Biochemist: A tryptophan sits in one of the target's loops, followed by a methionine and a cysteine. The protein is a SUKH-3 immunity protein from a Sphingobacterium toxin-antitoxin system.

Its sequence is: MKRITNSITSSHYIQSFAFDQVETYSLQRGEEYNAVIQMLKPERNGLKVRKEKRNNLTEIEEIRLSELDKLLGVTQYLIDDTGQFHFSSQRINTFQYDNEVVGLLKNILLTKTTDVPNWMCAPIYRDAIVLYNSSGEIVSALNICLSCEAMAIDSSNQVVADCSTYEMLRKFFQDVSHPIEI

The 70-residue minibinder starts as: QKRYTFDEAFDILREALPDMSPATIRRLLDLFADGEMDERPIRDNPDAQRIDAVLRRLFDGDDFFFPPRR

Co-folded model of the target and the binder:
């Protein structure tokens, strides 16, 4: 488990950026994604067991195990540390800053943080928000796990929010056509 | 959905590891909550390895995080 070294509130987060456009993404869900994961898990387990019992993986197999560990055994984010979007990601919405939906999202995140959820959880980030500046550059991506009630920018930077913020985010994502589980 | 309070995780570990003292379970679970369990000195601790194995089974081998320290 990697130590988390930084956290800020959702209110501080959303006030930290000048942005002109918001995109919302769905990731790590759906039939195609699930089929991929079902294929990868037995492959990873086979390599793990063989390495543990025989320590005889080739260099190619070691590289493959490392790739599988990144896909299955490590928390995944919409945008990885090389700037690439997650293979399962789908853009659901694009809103300009002056759209009332952006105002609603900002107000949800501005909710005062007083009762922070503290679940022990393995977050699977299935929803994300990307902020773009006036030059069309990404200024931040916020990963949201509604079931864990957790948010993160990346592995080193978490965003904490009130319990009520997650309830409002669930409705927000439902209202903007994210495939939210009941 | 798999999420647990600290107390729920403690109770699960108590059932799964009946030979481990409750004080040891609590101390090591606190270290998981601090994110220190992957540090080499802690990872070489056999009791910490047993706790890690139980917790990974709870999350199907997926990476997980703990409640923030109070």
């Amino acid at each position: 488990m990697k130590r988390i070294t930084n956290s800020i509130t959702s209110s501080h987060y959303i006030q930290s950026f000048a942005f002109d456009q918001v995109e919302t993404y769905s990731l790590q869900r759906g039939e195609e994604y699930n089929a991929v994961i079902q294929m990868l898990k037995p492959e990873r387990n086979g390599l793990k067991v063989r390495k543990e019992k025989r320590n005889n993986l080739t260099e190619i197999e070691e590289i493959r195990l490392s790739e599988l560990d990144k896909l299955l055994g490590v928390t995944q984010y919409l945008i990885d540390d090389t700037g690439q979007f997650h293979f399962s990601s789908q853009r659901i919405n694009t809103f300009q800053y002056d759209n009332e939906v952006v105002g609603l999202l900002k107000n949800i995140l501005l909710t005062k943080t007083t009762d922070v959820p503290n679940w022990m959880c393995a977050p699977i980030y299935r929803d994300a928000i990307v902020l773009y500046n006036s030059s069309g550059e990404i200024v931040s991506a916020l990963n949201i796990c509604l079931s864990c009630e957790a948010m993160a920018i990346d592995s080193s930077n978490q965003v904490v929010a009130d319990c009520s913020t997650y309830e409002m985010l669930r409705k927000f994502f439902q209202d903007v056509s994210h495939p939210i589980e009941i | 959905q798999k999420r647990y309070t600290f107390d729920e995780a403690f109770d699960i570990l108590r059932e799964a590891l009946p030979d481990m003292s409750p004080a040891t379970i609590r101390r090591l679970l606190d270290l998981f909550a601090d994110g220190e369990m992957d540090e080499r000195p802690i990872r070489d601790n056999p009791d910490a390895q047993r706790i890690d194995a139980v917790l990974r089974r709870l999350f199907d081998g997926d990476d997980f995080f703990f409640p923030p320290r109070r």

Structural biologist: Every structure and outcome here is computed, and none is measured. The starting binder has no reliable modelled placement on the target. Each round mutates the running best and is judged against it.

Biochemist: Say what glutamine in place of the binder's Phe65 does to the interaction.

Structural biologist: It tightens the predicted interaction, giving a new running best. Gln65, in a loop, forms a backbone hydrogen bond with the target's Cys121, rests on Pro123 and hydrogen-bonds to Gln158. An amide can make that last bond where a phenyl ring cannot, which may help settle the binder.

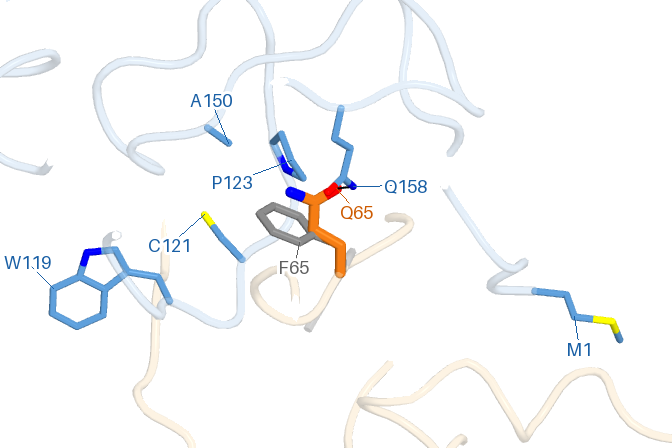
Glutamine in place of Phe65 near the target's Cys121, Pro123 and Gln158, with the old side chain gray, the new one orange and target residues blue. Here and below, any dashes link polar atoms that lie close in one sampled model; the text follows the consensus of the predictions, so the two can differ.

Biochemist: Would valine in place of Phe59 be a step backward?

Structural biologist: Yes, predicted binding worsens. From the fourth helix, Phe59 covers the target's Met120, Cys121 and Ala122. Valine is probably too short for that greasy patch, and the placement becomes uncertain.

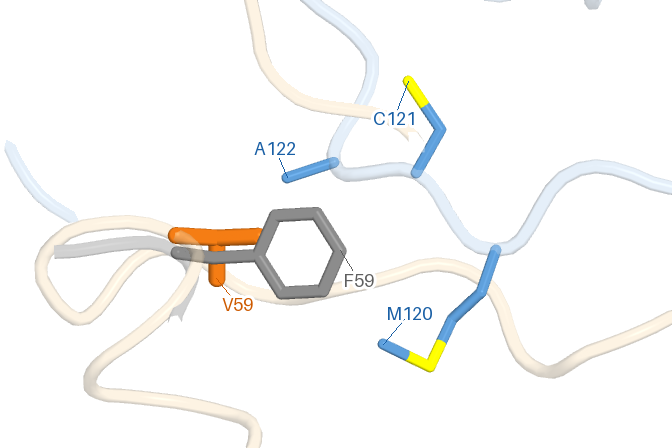
Valine in place of Phe59, beside the target's Met120, Cys121 and Ala122.

Biochemist: Take phenylalanine in place of Tyr4 with glutamate in place of Asp62. Stronger binder, weaker binder, or no change?

Structural biologist: No predicted change, so neither is kept. Loop residue 4 holds the target's Met120 through its backbone, which needs no hydroxyl. Either acid at 62 only grazes the target's Gly73 and Ala122.

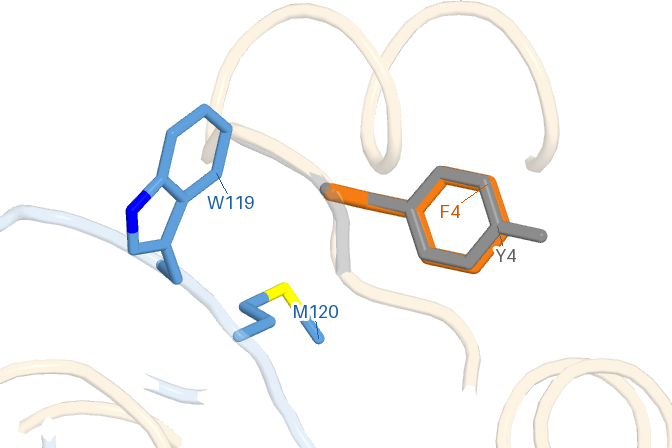
Phenylalanine in place of Tyr4, with the target's Trp119 and Met120.

Biochemist: What's the likely effect of tryptophan in place of the binder's Arg3?

Structural biologist: Likely a large loss in binding. This loop arginine lies against the target's Trp119 and Cys121, hydrogen-bonds to the Ser147 backbone and forms a salt bridge with Glu149. Tryptophan brings bulk without charge, and no dependable pose remains.

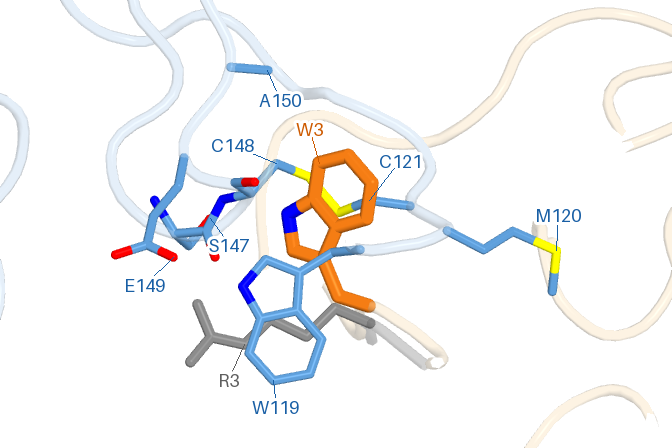
Tryptophan in place of Arg3, laid onto the earlier pose near the target's Trp119, Ser147 and Glu149.

Biochemist: What does methionine in place of that Arg3 do to the interaction?

Structural biologist: It loosens it greatly in the prediction, again leaving the pose uncertain. Methionine mimics arginine's flexible stem, so the charged, hydrogen-bonding tip seems to be what is missing.

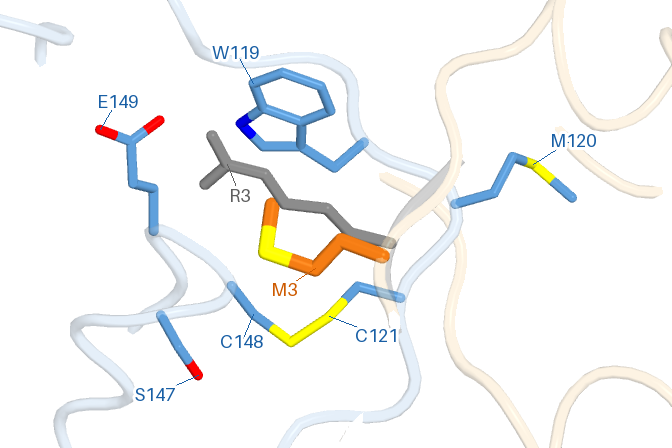
Methionine in place of Arg3, near the target's Trp119, Ser147 and Glu149.

Biochemist: Would it be a step backward to put histidine in place of Gln1, lysine in place of Arg3, serine in place of Asp38 and arginine in place of Leu58?

Structural biologist: Yes, a large predicted one, with no clear placement. Gln1 had hydrogen-bonded to the target's Ala122 backbone and Arg126, Asp38 had touched the target's Lys2, and Leu58 had no lasting contact. Lysine keeps the charge at 3 without arginine's forked tip, but these mutations can't be judged separately.

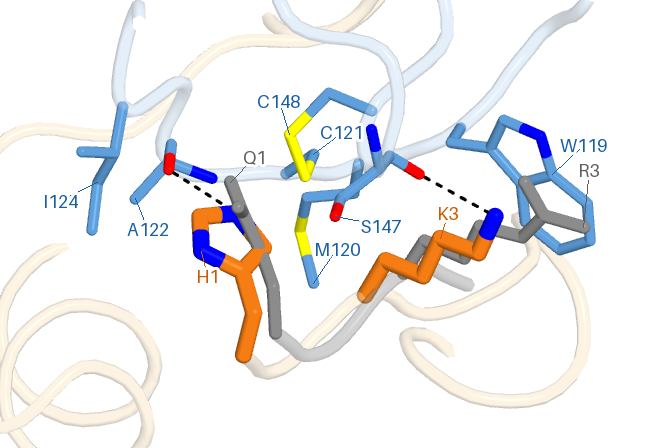
Histidine in place of Gln1 and lysine in place of Arg3, near the target's Trp119, Cys121 and Ser147.

Biochemist: How would you sort asparagine in place of Pro67?

Structural biologist: As a stronger predicted binder, and the new running best. Proline simply leans on the target's Asn118 and Trp119. Asparagine pairs its backbone with Trp119 and hydrogen-bonds to the main chain of Trp119, Cys148 and Glu149. Proline has no hydrogen to donate, which may explain the gain. The binder's Pro68 also now meets the target's Ser7 and Gln158.

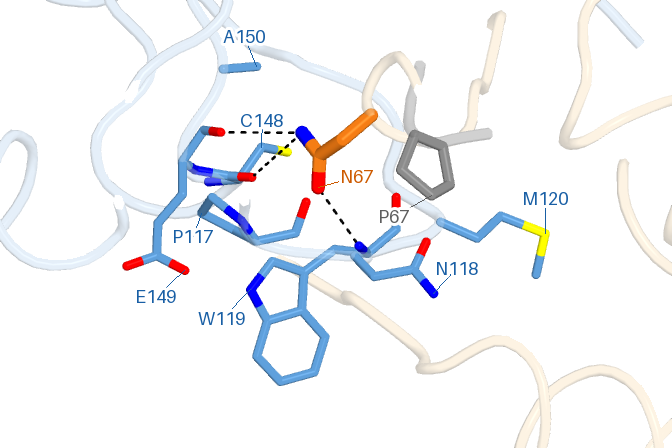
Asparagine in place of Pro67, among the target's Trp119, Cys148 and Glu149.

Biochemist: What's the likely effect of alanine in place of Phe66?

Structural biologist: Likely a steep loss in binding. The ring of this loop residue sits on the target's Trp119 and Met120. A methyl group presumably can't cover them, and the model loses a definite pose.

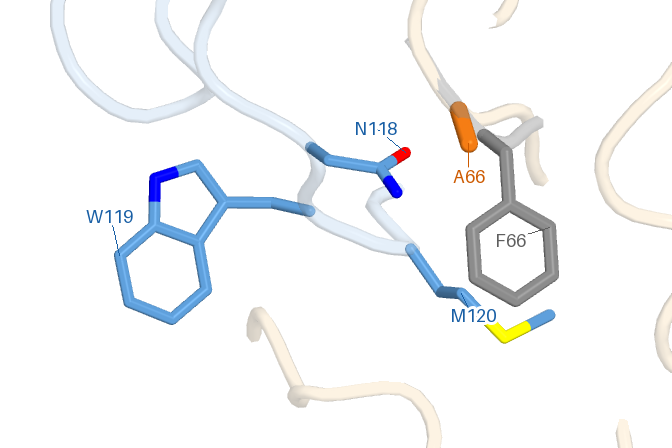
Alanine in place of Phe66, by the target's Trp119 and Met120.

Biochemist: Say what serine in place of Phe32 does.

Structural biologist: It loosens the predicted interaction. Phe32, in the second helix, touches the target's Met1 and Met120, while small, polar serine holds neither. The binder's Phe66 also slips off the target's Trp119, suggesting Phe32 helps support the wider hydrophobic surface.

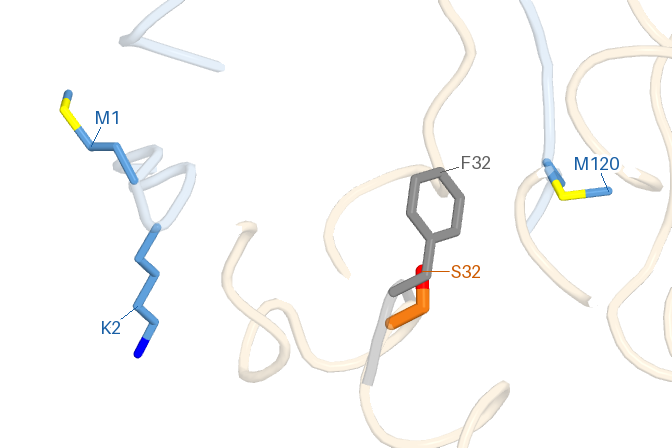
Serine in place of Phe32, near the target's Met1 and Met120.

Biochemist: Is methionine in place of Thr5, with leucine in place of Phe66, a step backward?

Structural biologist: Yes, predicted binding worsens sharply and the placement turns unreliable. Both original residues contact the target's Trp119. Leucine may lack the flat face needed, or methionine may crowd the site.

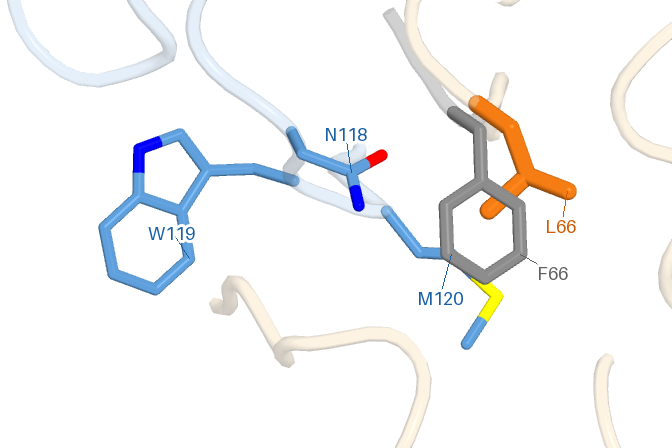
Leucine in place of Phe66, by the target's Trp119 and Met120.

Biochemist: Sort glutamate in place of Asp63, with tryptophan in place of Phe66.

Structural biologist: A stronger binder by prediction, and both carry forward. Loop residue 63 keeps its backbone bond to the target's Gly73, and the longer glutamate adds hydrogen bonds to Thr75 and its backbone. Trp66 maintains aromatic contact with the target's Trp119 and Met120. Either mutation could be responsible.

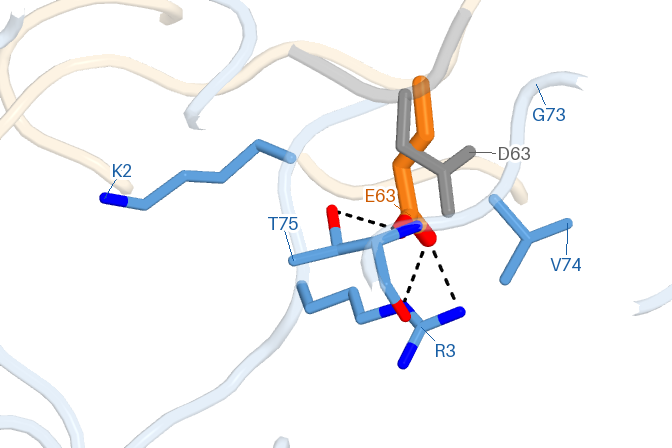
Glutamate in place of Asp63, beside the target's Gly73, Val74 and Thr75.

Biochemist: What's likely with aspartate in place of both Glu39 and Glu63, glutamate in place of Gln65, and phenylalanine in place of Trp66?

Structural biologist: Likely a large loss in binding. Residue 39 leaves the target's Met1, residue 63 gives up its bonds to Gly73 and Thr75, and residue 66 keeps Met120 but loses Trp119. Glu65 retains glutamine's contacts. The smaller side chains may be the trouble, though none is isolated.

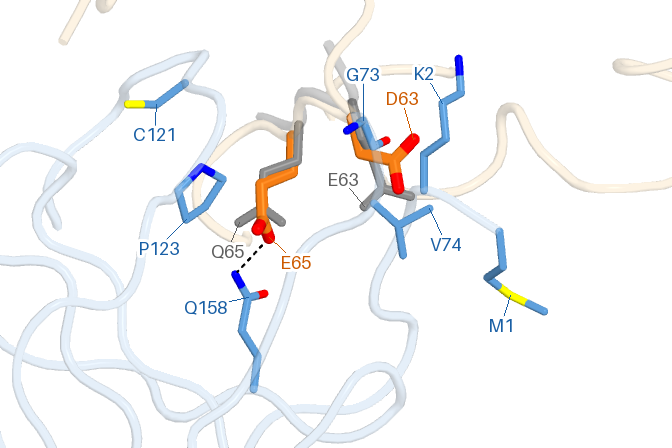
Glutamate in place of Gln65 and aspartate in place of Glu63, near the target's Gly73, Cys121 and Gln158.

Biochemist: What does serine in place of Thr5 do to the interaction?

Structural biologist: It tightens it in the model and joins the running best. Both residues touch the target's Trp119, so the local contacts don't explain it. Elsewhere, the binder's Met37 reaches the target's Met1, and its Asp62 forms a salt bridge with the target's Arg44.

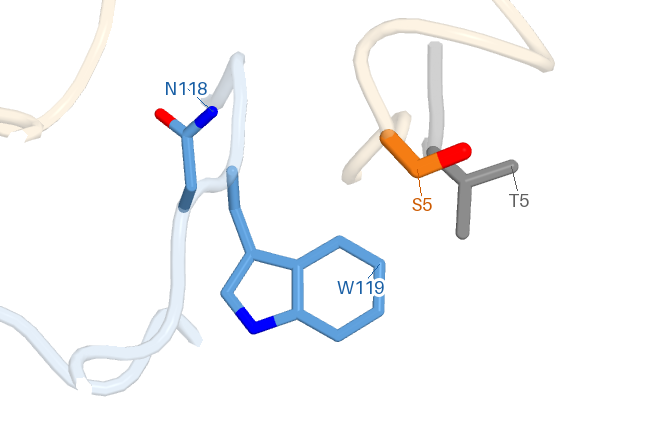
Serine in place of Thr5, next to the target's Asn118 and Trp119.

Biochemist: Would glutamine in place of Ala33, leucine in place of both Asp52 and Asp62, and phenylalanine in place of Leu55 be a step backward?

Structural biologist: No, a predicted step forward, and all are kept. Leu62 trades the salt bridge with the target's Arg44 for packing on Ala122. Phe55, in the fourth helix, stays on the target's Met120, while Gln33 and Leu52 merely brush its Asn118 and Met1, respectively. More hydrophobic cover may help, but the credit belongs to the set.

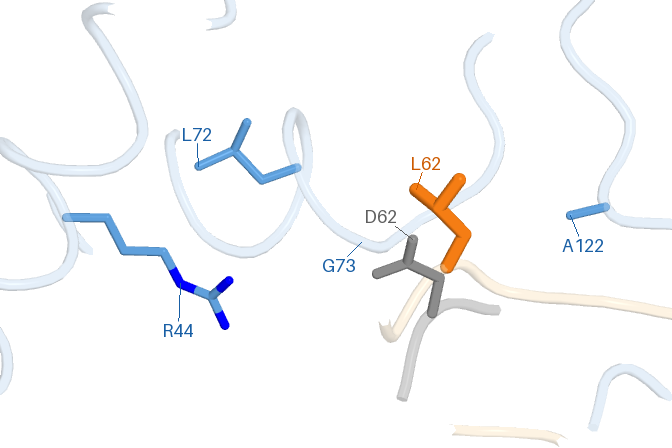
Leucine in place of Asp62, with the target's Arg44, Gly73 and Ala122.

Biochemist: Stronger, weaker or unchanged with glycine in place of Glu63?

Structural biologist: A much weaker predicted binder. Glutamate lies against the target's Lys2 and Val74 and bonds to Gly73 and Thr75. Glycine only skims the surface, and the binder's Phe64 loses its backbone bond to the target's Lys2. Glutamate's reach seems to steady this whole loop.

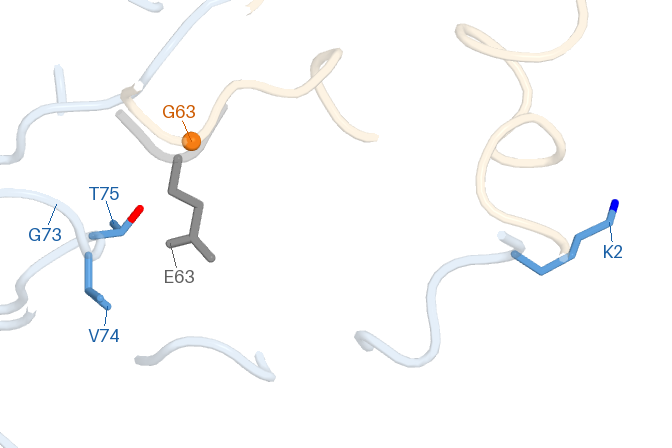
Glycine in place of Glu63, near the target's Lys2, Gly73, Val74 and Thr75.

Biochemist: What's the likely effect of methionine in place of Lys2, tyrosine in place of Arg3, leucine in place of Glu8 and glycine in place of Arg70?

Structural biologist: Likely a severe loss in binding, with no trustworthy pose. The binder's Lys2, Glu8 and Arg70 contribute little contact. Losing Arg3's salt bridge to the target's Glu149 is the main suspect, given the earlier single mutations there.

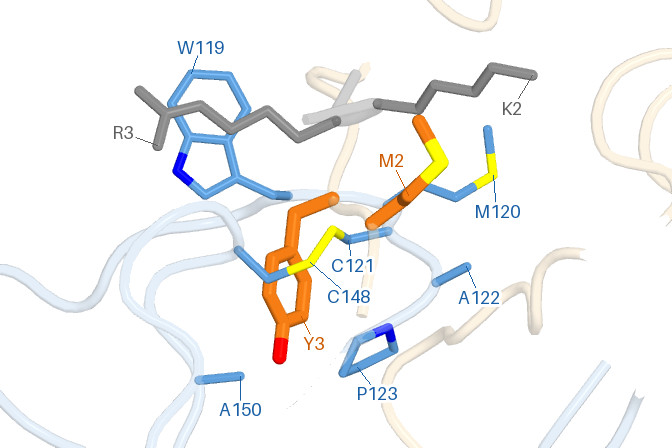
Tyrosine in place of Arg3 and methionine in place of Lys2, laid onto the earlier pose near the target's Trp119, Met120 and Cys121.

Biochemist: Say what happens with methionine in place of Phe32, tryptophan in place of Met37, isoleucine in place of Phe64 and valine in place of Asn67.

Structural biologist: The predicted interaction loosens. Residues 32, 37 and 64 all let go of the target's Met1, and Ile64 keeps only Met120. Val67 retains the backbone pairing with the target's Trp119 and gains contact with Asn118 and Ala150, but cannot make asparagine's side-chain bond to Cys148. Any of these losses could matter.

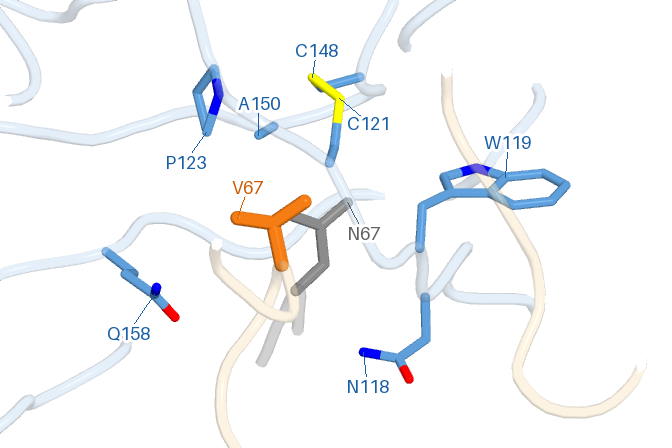
Valine in place of Asn67, among the target's Trp119, Cys148 and Ala150.

Biochemist: Would valine in place of Pro68 be a step backward?

Structural biologist: Yes, predicted binding worsens. Proline nestles against the target's Ile4, Ser7, Gln158 and Val160, whereas valine shifts to Val116 and Asn118. The rigid ring probably keeps the binder's tail on course.

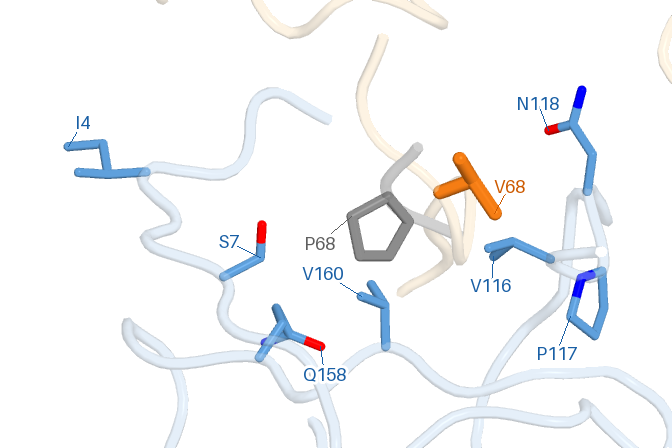
Valine in place of Pro68, with the target's Ile4, Ser7, Val116, Asn118, Gln158 and Val160.

Biochemist: Which design is best overall?

Structural biologist: The one from round fourteen, predicted to bind far better than the start, with a confidently modelled interface. It carries Ser5, Gln33, Leu52, Phe55, Leu62, Glu63, Gln65, Trp66 and Asn67.

Its sequence is: QKRYSFDEAFDILREALPDMSPATIRRLLDLFQDGEMDERPIRDNPDAQRILAVFRRLFDGLEFQWNPRR

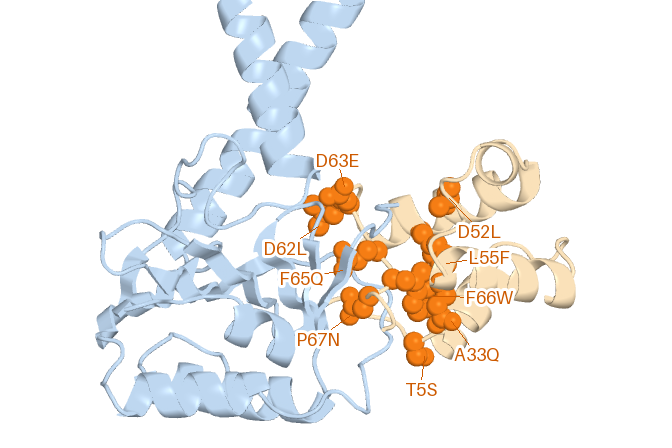
The final complex, target pale blue and binder pale orange, with side chains that differ from the start as orange spheres.

Biochemist: So what does this target want from a binder?

Structural biologist: The predictions favor aromatic cover for the target's Met1 and its loop from Trp119 to Ala122, supplied by the binder's Phe32, Phe55, Phe59, Phe64 and Trp66. Around that, they favor particular polar groups: arginine at binder position 3 for the target's Glu149 and Ser147, glutamate at 63 for Thr75, glutamine at 65 for Gln158, and asparagine at 67 for the Cys148 backbone. Backbone hydrogen bonds from binder residues 4, 63, 64, 65 and 67 fasten the loops, with a small serine at 5 and proline at 68 alongside. They disfavor replacing the binder's Arg3, shrinking the rings at 32, 59 or 66, stripping the side chain from 63, or swapping out Pro68.